# Fitting a nanobody to a Clostridiales nucleotidyltransferase domain protein

The surface this nanobody covers is a patchwork of helices and loops, with acidic side chains, hydrophobic patches and exposed backbone. It belongs to a nucleotidyltransferase domain-containing protein from a Clostridiales bacterium.

Target: MMQCSCAKLLLEGGTCMPTVEAIRDAVNSLKSAYALRKVDIFGSYAEGRATPQSDLDLLVEFEKTGVSLIRLNALKYALEDALGLPVDIVHAPLPADSMIRPEKVVRVL

Starting nanobody: DVQLQESGGGLVQAGGSLRLSCAASGSTSSIFTMGWWRQAPGKEREFVARINFRGRIRLADSVKGRFTISIDSAENTLALQMNRLKPEDTAVYYCFAGNGLVYWGQGTQVTVSS

Structure prediction before any mutation:
């Protein structure tokens, strides 16, 4: 039986971070509404060094081009409602001259 | 599955207060966050407040200083204390919970008369 609930979250502070499975669930539940093609975790969550204060970093590729900033923000907030942590979305594929060079990714979609 | 039940809505005069509650049942052991959204007639849903697994609180700018979100661990309920209510706060208030998936309550009506 899982030991993390909203009441326990407040009392215990940070011992029940979202798992990769919870992140995968959130992403997959939003796939159709946001036309998601590929989603990778990168940064501290991918590298196994995330703390309760860590942001979730995602590389997101959409099925269609020209995704608006309004849609990107809506996706960010939907993921935050599902997971309870700040989410940073980077639009993939990365440009060839991108300063973002993830060494490790975890595919969730 | 998580089931959410809101209560505490009603009619109140402008400047008054209400306290909404949201009881969670079912598979509650992995909830990472709970919160409130609201929807006024003919408008899109609007974020109100959220609290997460670290106790971090986020409030919409329109309610900051007037609304307080909290967890009652003894009753396993989420509360929204709404003070200095304005007619603009009139809406159906929906509780939500996130465990990777997002679950919604049925909504409770809040009506603020001038």
């Amino acid at each position: 039986m899982m030991q993390c609930s909203c009441a326990k979250l407040l009392l215990e502070g940070g011992t029940c971070m979202p798992t990769v499975e919870a992140i995968r669930d959130a992403v997959n539940s939003l796939k159709s509404a946001y036309a998601l093609r590929k989603v990778d975790i990168f940064g501290s969550y991918a590298e196994g060094r995330a703390t309760p204060q860590s942001d979730l970093d995602l590389l997101v590729e959409f099925e269609k081009t020209g995704v608006s900033l309004i849609r990107l923000n809506a996706l960010k907030y939907a993921l935050e409602d599902a997971l309870g942590l700040p989410v940073d979305i980077v639009h993939a594929p990365l440009p060839a001259d991108s300063m973002i060079r993830p060494e490790k990714v975890v595919r969730v979609l | 599955d998580v089931q959410l039940q809101e209560s505490g809505g009603g009619l109140v005069q402008a400047g008054g207060s209400l306290r909404l509650s949201c009881a969670a049942s079912g598979s509650t052991s992995s909830i990472f966050t709970m919160g409130w959204w609201r929807q006024a007639p003919g408008k899109e849903r609007e974020f109100v407040a959220r609290i997460n697994f670290r106790g971090r609180i986020r409030l919409a700018d329109s309610v900051k200083g007037r609304f307080t979100i909290s967890i009652d661990s003894a009753e396993n309920t989420l509360a929204l204390q709404m003070n200095r209510l304005k007619p603009e706060d009139t809406a159906v208030y929906y509780c939500f919970a996130g465990n990777g998936l997002v679950y919604w309550g049925q909504g409770t009506q809040v009506t603020v008369s001038s």

Every structure, gain, loss and tie here is a computed estimate, not a measurement. Each step modifies the reference, the best design so far. Substitutions are always in the binder, and numbering is sequential along each chain.

## T28I and R54Q

Problem: T28 in CDR1 has no steady contact, while R54 in CDR2 rests on target P52. What do T28I and R54Q do to binding?

Solution: Predicted binding strengthens, and this becomes the reference. I28 meets target L10, plausibly a useful hydrophobic pairing. Q54 keeps the proline contact, and binder F53 gains target T15.

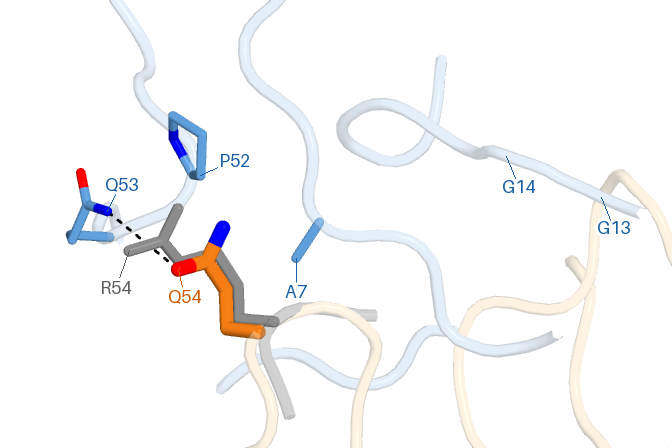
R54Q near target P52 and Q53, with the old side chain gray, the new one orange and target residues blue. Here and below, any dashes link polar atoms that lie close in one sampled model; only those that persist from model to model count as bonds in the text.

## S30F and T33N

Problem: In CDR1, S30 makes no lasting contact and T33 lies against target D81 and G84. S30F with T33N would impair recognition. True?

Solution: True, in the model. F30 finds no partner. N33 hydrogen-bonds to the backbone of target E80 and D81, but the pose shifts, perhaps offsetting those bonds.

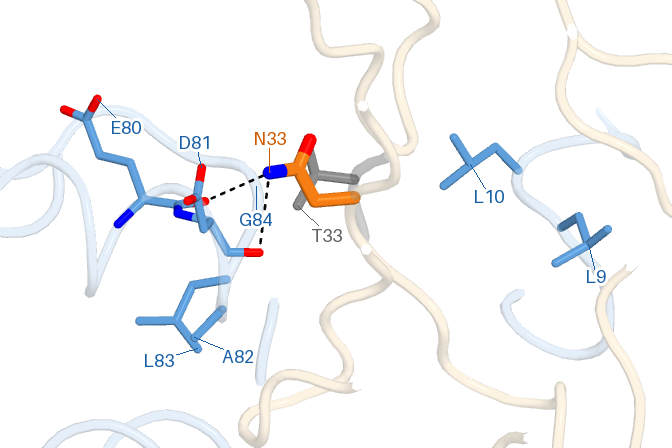
T33N beside target E80, D81 and G84.

## T33P and F53L

Problem: T33 touches target D81 and G84; F53 in CDR2 contacts target T15, M17, P18 and P52. Do T33P and F53L weaken or strengthen the grip?

Solution: The predicted grip weakens sharply, leaving no reliable pose. Proline may distort CDR1, or leucine may underfill the ring's space.

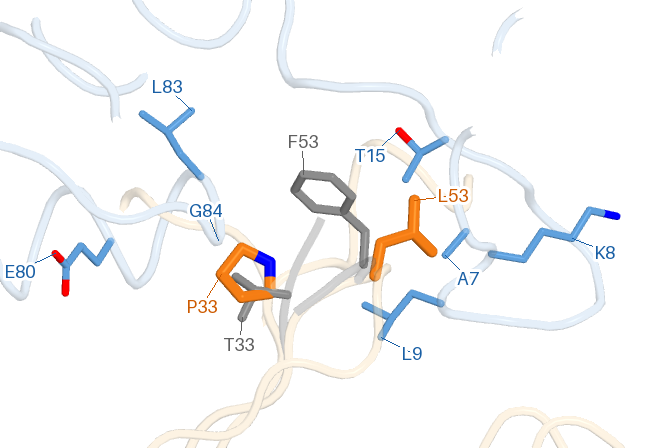
F53L and T33P laid onto the reference pose, near target T15, L83 and G84.

## I51S and N99D

Problem: I51 in CDR2 grazes target L9, and N99 in CDR3 bonds backbone to backbone with target A82. How do I51S and N99D affect binding?

Solution: Predicted binding falls steeply, and placement becomes uncertain. Aspartate may be unwelcome near this acidic surface, or serine may loosen the nanobody's packing.

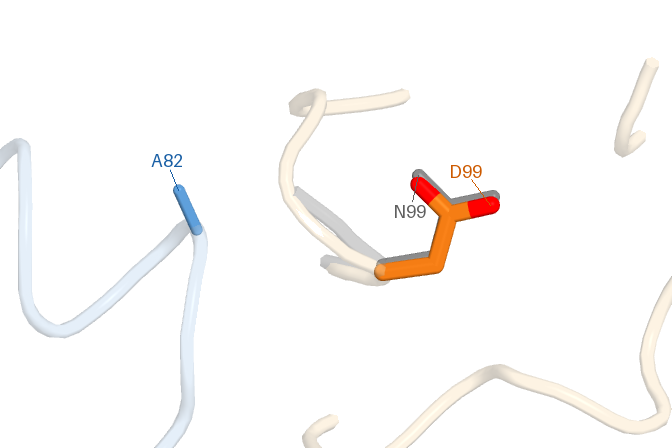
N99D laid onto the reference pose beside target A82.

## I28T and T33S

Problem: I28 touches target L10, and T33 meets target D81 and G84. I28T with T33S would impair recognition. True?

Solution: Not true; predicted recognition holds about steady, and the reference stays. T28 only brushes target K8 and L9, but S33 hydrogen-bonds to target D81's backbone and binder F53 gains target L85, possibly compensating.

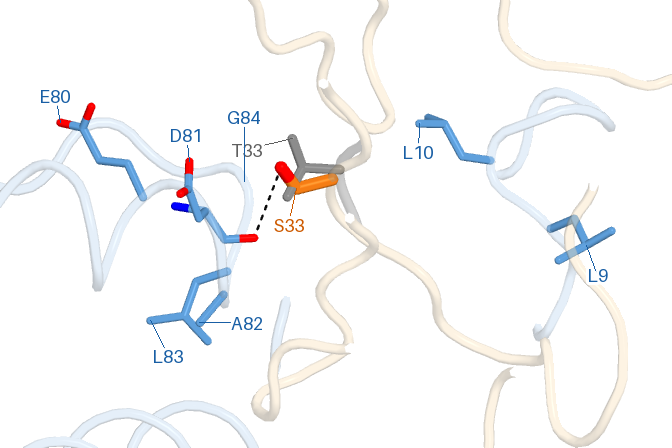
T33S beside target D81 and G84.

## L101R and V102R

Problem: In CDR3, L101 rests on target D25, and V102 on target D81 and A82. Do L101R and V102R loosen or tighten the grip?

Solution: They loosen it greatly in the model. R102 forms a salt bridge with target D81, but R101 loses D25, and binder F53 trades target T15 for L85. Opposite charges alone are apparently insufficient.

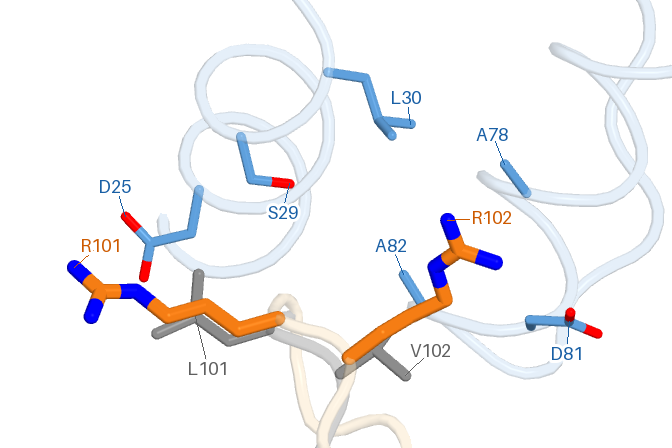
L101R and V102R near target D25, A78, D81 and A82.

## I51F and V102L

Problem: I51 skims target L9, while V102 contacts target D81 and A82. What follows from I51F and V102L?

Solution: Predicted binding is much weaker. F51 grazes target L10, L102 keeps valine's partners, and binder F53 loses target T15. These small changes hardly explain the drop.

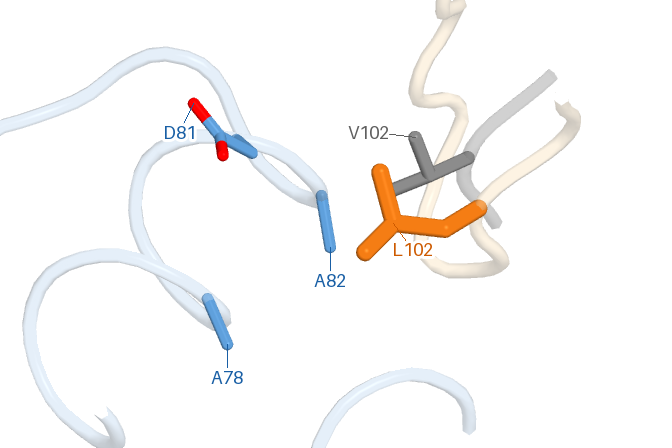
V102L near target A78, D81 and A82.

## I28P and I51V

Problem: I28 sits against target L10, and I51 brushes target L9. I28P with I51V would impair recognition. True?

Solution: True, predicted recognition declines. Neither new residue holds a contact, and binder F53 loses target T15. Reduced hydrophobic coverage may be responsible.

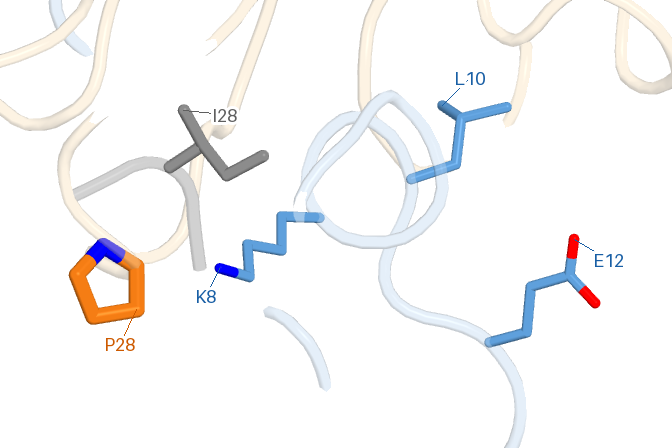
I28P near target K8, L10 and E12.

## L101F and V102G

Problem: L101 meets target D25; V102 covers target D81 and A82. Do L101F and V102G weaken or strengthen the hold?

Solution: The modelled hold weakens drastically, with no dependable pose. Glycine removes valine's packing surface and may make CDR3 too flexible, though the new ring could also contribute.

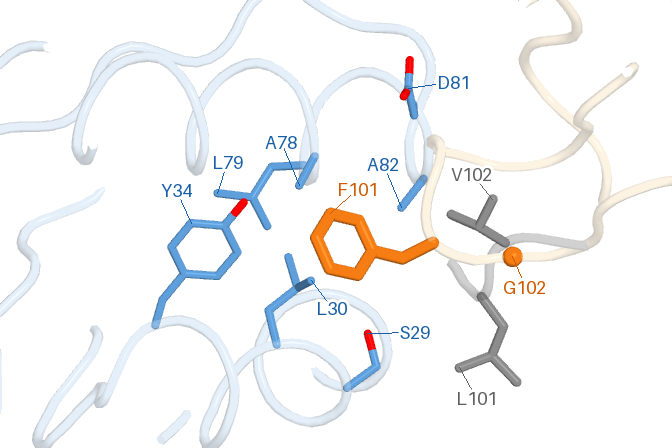
L101F and V102G laid onto the reference pose, near target S29, D81 and A82.

## G98L and N99V

Problem: In CDR3, G98 lightly touches target D81 and A82, and N99 bonds to A82's backbone. How does binding respond to G98L and N99V?

Solution: Predicted binding drops heavily, and no convincing complex emerges. Leucine may crowd a close backbone approach.

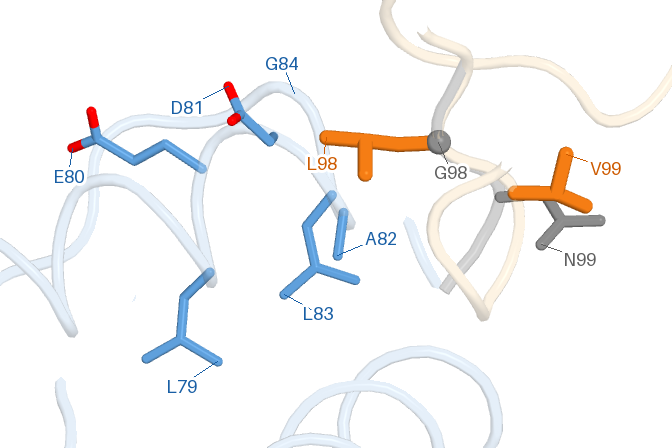
G98L and N99V laid onto the reference pose, near target D81 and A82.

## N52Y and N99T

Problem: N52 in CDR2 hydrogen-bonds to target G84's backbone, and N99 to target A82's. N52Y with N99T would impair recognition. True?

Solution: Not true; predicted recognition improves, giving a new reference. Y52 hydrogen-bonds to target E80 and lies across G84, L85 and P86, while T99 preserves its backbone bond. Binder F53 gains a backbone bond to target G84, and framework W37 and F47 reach target Y77. Tyrosine plausibly suits this spot by offering both a broad ring and a hydroxyl, though neither substitution is tested alone.

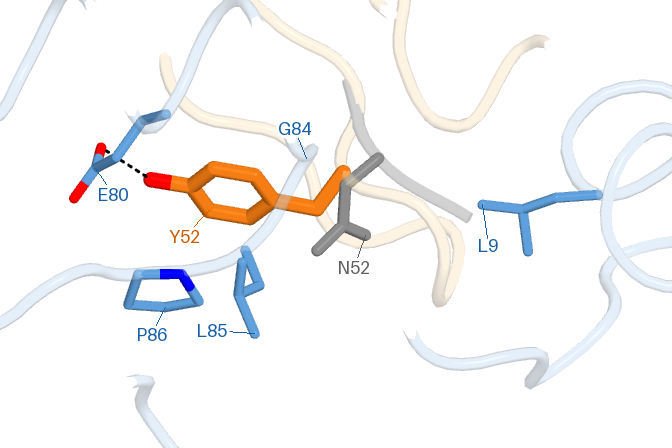
N52Y beside target E80, G84, L85 and P86.

## F53L and G100S

Problem: F53 nestles among target T15 to P18, P52 and L85. G100 in CDR3 makes backbone bonds with target A26 and A82. Do F53L and G100S loosen or tighten the grip?

Solution: The predicted grip loosens severely, without a trustworthy pose. This second loss involving F53L suggests the ring matters, but serine could also disturb the turn.

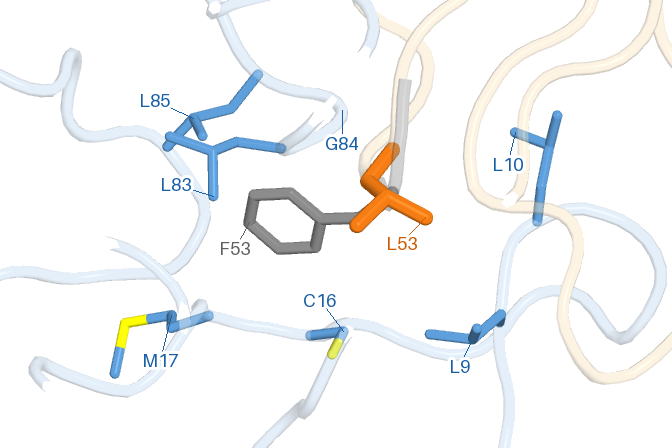
F53L near target C16, M17 and L85.

## F53Y and V102R

Problem: F53 sits by target M17 and P18; V102 touches target D81 and A82. What consequence do F53Y and V102R have?

Solution: Predicted binding is far weaker, and the pose is unresolved. The hydroxyl may suit these greasy surroundings poorly, but V102R also featured in an earlier loss.

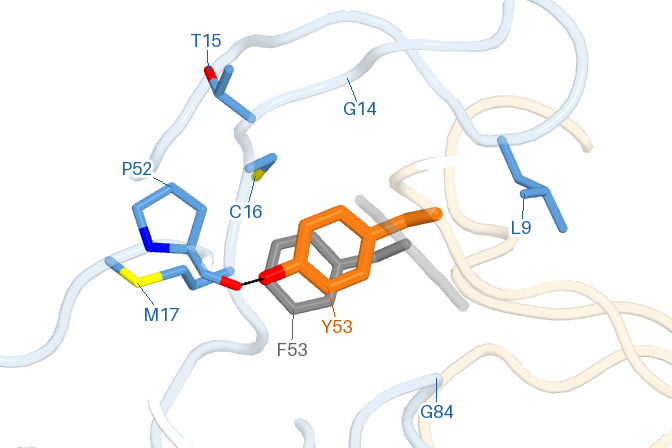
F53Y near target T15, C16, M17 and P52.

## G55V and G100P

Problem: G55 in CDR2 has no steady partner, while G100 bonds to target A26 and A82. G55V with G100P would impair recognition. True?

Solution: True, and severely in the model, which finds no credible pose. Proline lacks the backbone NH that glycine can donate, and either substitution could strain its loop.

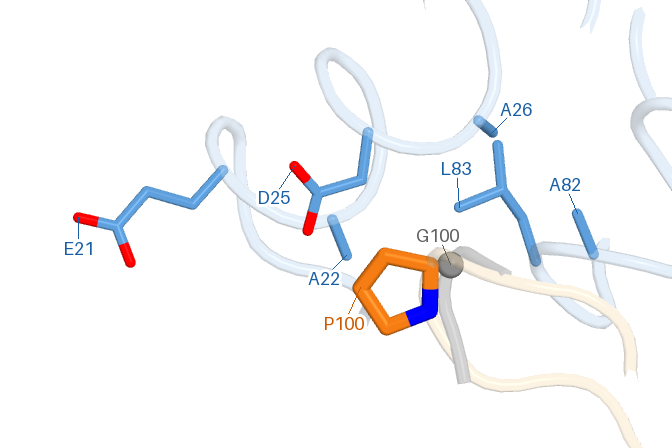
G100P laid onto the reference pose, near target A26 and A82.

## G55L and L101A

Problem: G55 makes no lasting contact, and L101 leans on target D25. Do G55L and L101A weaken or strengthen the hold?

Solution: The computed hold weakens greatly, leaving placement doubtful. Alanine offers less packing surface, and CDR2 may need glycine's freedom to turn.

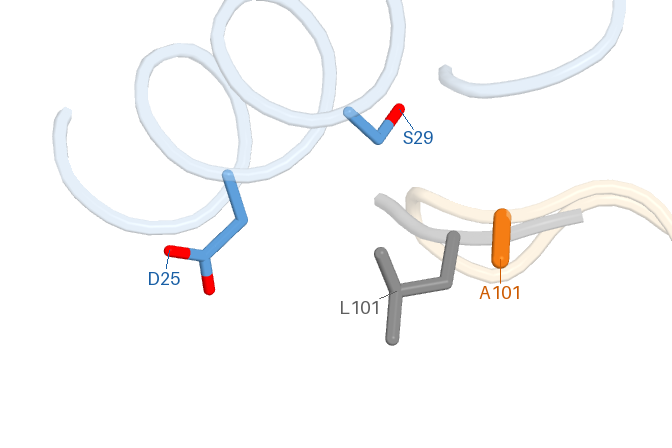
L101A near target D25 and S29.

## R56S and R58F

Problem: In CDR2, R56 has no steady contact and R58 hydrogen-bonds to target Y77. What do R56S and R58F do to binding?

Solution: Predicted binding strengthens, and this becomes the reference. S56 remains free, F58 packs against target Y77, and binder R50 gains a hydrogen bond to Y77's backbone. Aromatic packing may serve better here than a flexible arginine's bond.

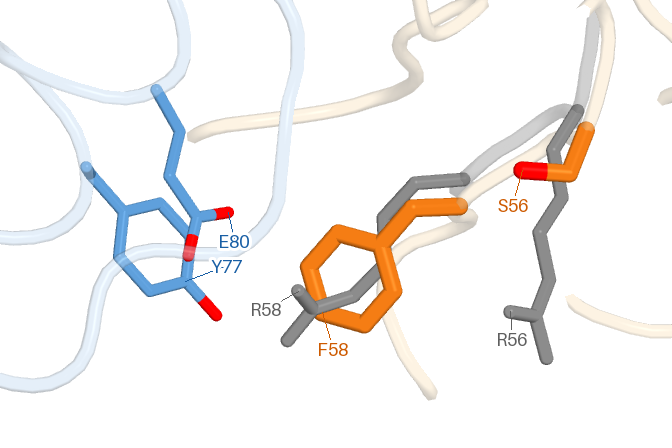
R58F and R56S near target Y77 and E80.

## I28E and G98A

Problem: I28 contacts target L10, while G98 grazes target D81 and A82. I28E with G98A would impair recognition. True?

Solution: True; predicted recognition suffers badly, with no secure pose. A charge beside leucine may be costly, or even a methyl may crowd position 98.

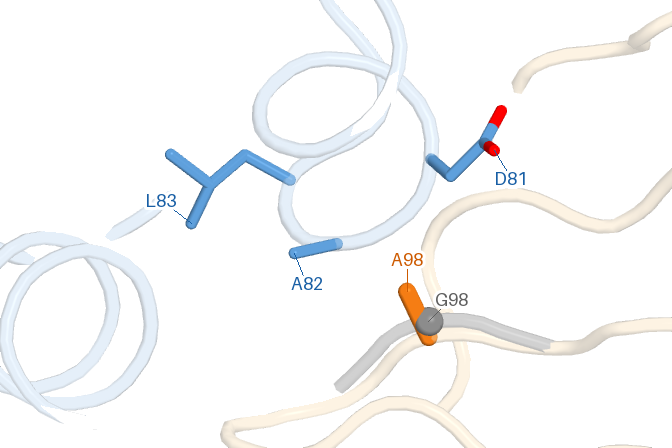
G98A laid onto the reference pose, near target D81, A82 and L83.

## T33I and F58Y

Problem: T33 rests on target D81 and G84, and F58 on target Y77. Do T33I and F58Y loosen or tighten the grip?

Solution: The modelled grip loosens markedly, and no reliable arrangement appears. Isoleucine may be too bulky against the target backbone, though F58's added hydroxyl cannot be excluded.

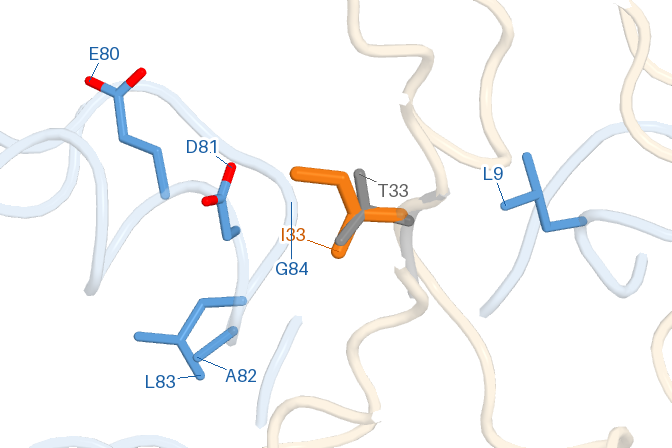
T33I laid onto the reference pose, near target D81 and G84.

## Y52Q and L101F

Problem: Y52 bonds to target E80 and covers G84 to P86; L101 touches target D25. How do Y52Q and L101F affect binding?

Solution: Predicted binding becomes much weaker. F101 retains target D25, but Q52 keeps only target G84, and binder W37, F47 and R50 lose target Y77. The tyrosine may help seat this whole face.

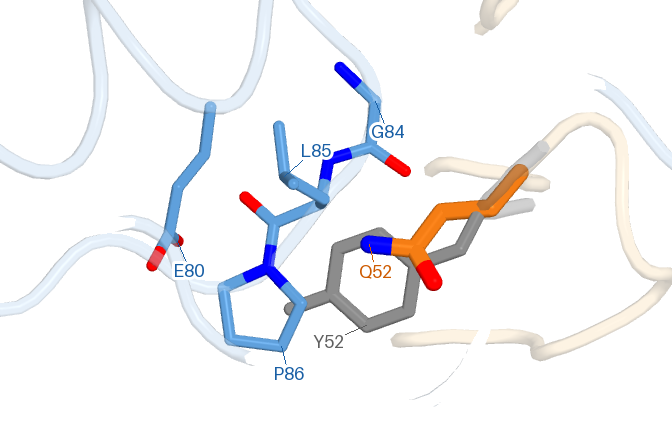
Y52Q near target E80, G84, L85 and P86.

## What this target wants

The best design carries T28I, R54Q, N52Y, N99T, R56S and R58F. Its modelled interface is confident, and its predicted binding far exceeds the start's.

Final nanobody: DVQLQESGGGLVQAGGSLRLSCAASGSISSIFTMGWWRQAPGKEREFVARIYFQGSIFLADSVKGRFTISIDSAENTLALQMNRLKPEDTAVYYCFAGTGLVYWGQGTQVTVSS

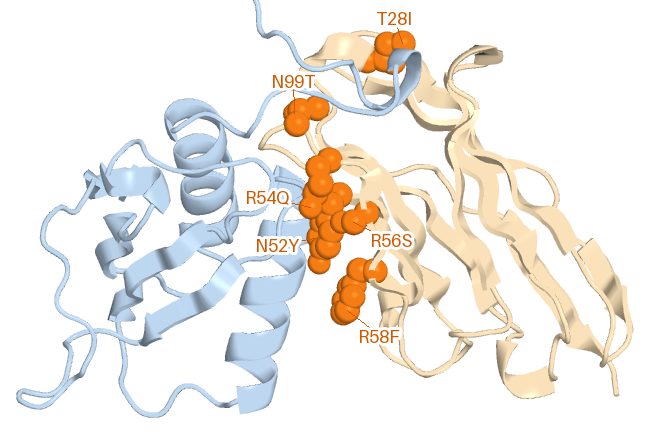
The final complex, with the target pale blue, the binder pale orange and changed side chains as orange spheres.

The predictions favor an aromatic binder face: Y52 spanning target E80 and G84 to P86, F53 by target M17 and P18, and W37, F47 and F58 around target Y77. Binder R50 pairs with target E80 and D81, while hydrophobic I28 covers target L10.

Along target D25, A26, D81 and A82, they favor a compact CDR3, with glycines at 98 and 100, T99 keeping its backbone bond, and aliphatic L101 and V102. Binder position 33 appears to suit small threonine or serine.

Because substitutions come in pairs, individual blame is uncertain. Still, the predictions discourage replacing binder G55, G98, G100, I51, Y52 or F53, introducing prolines, or adding charges to CDR3.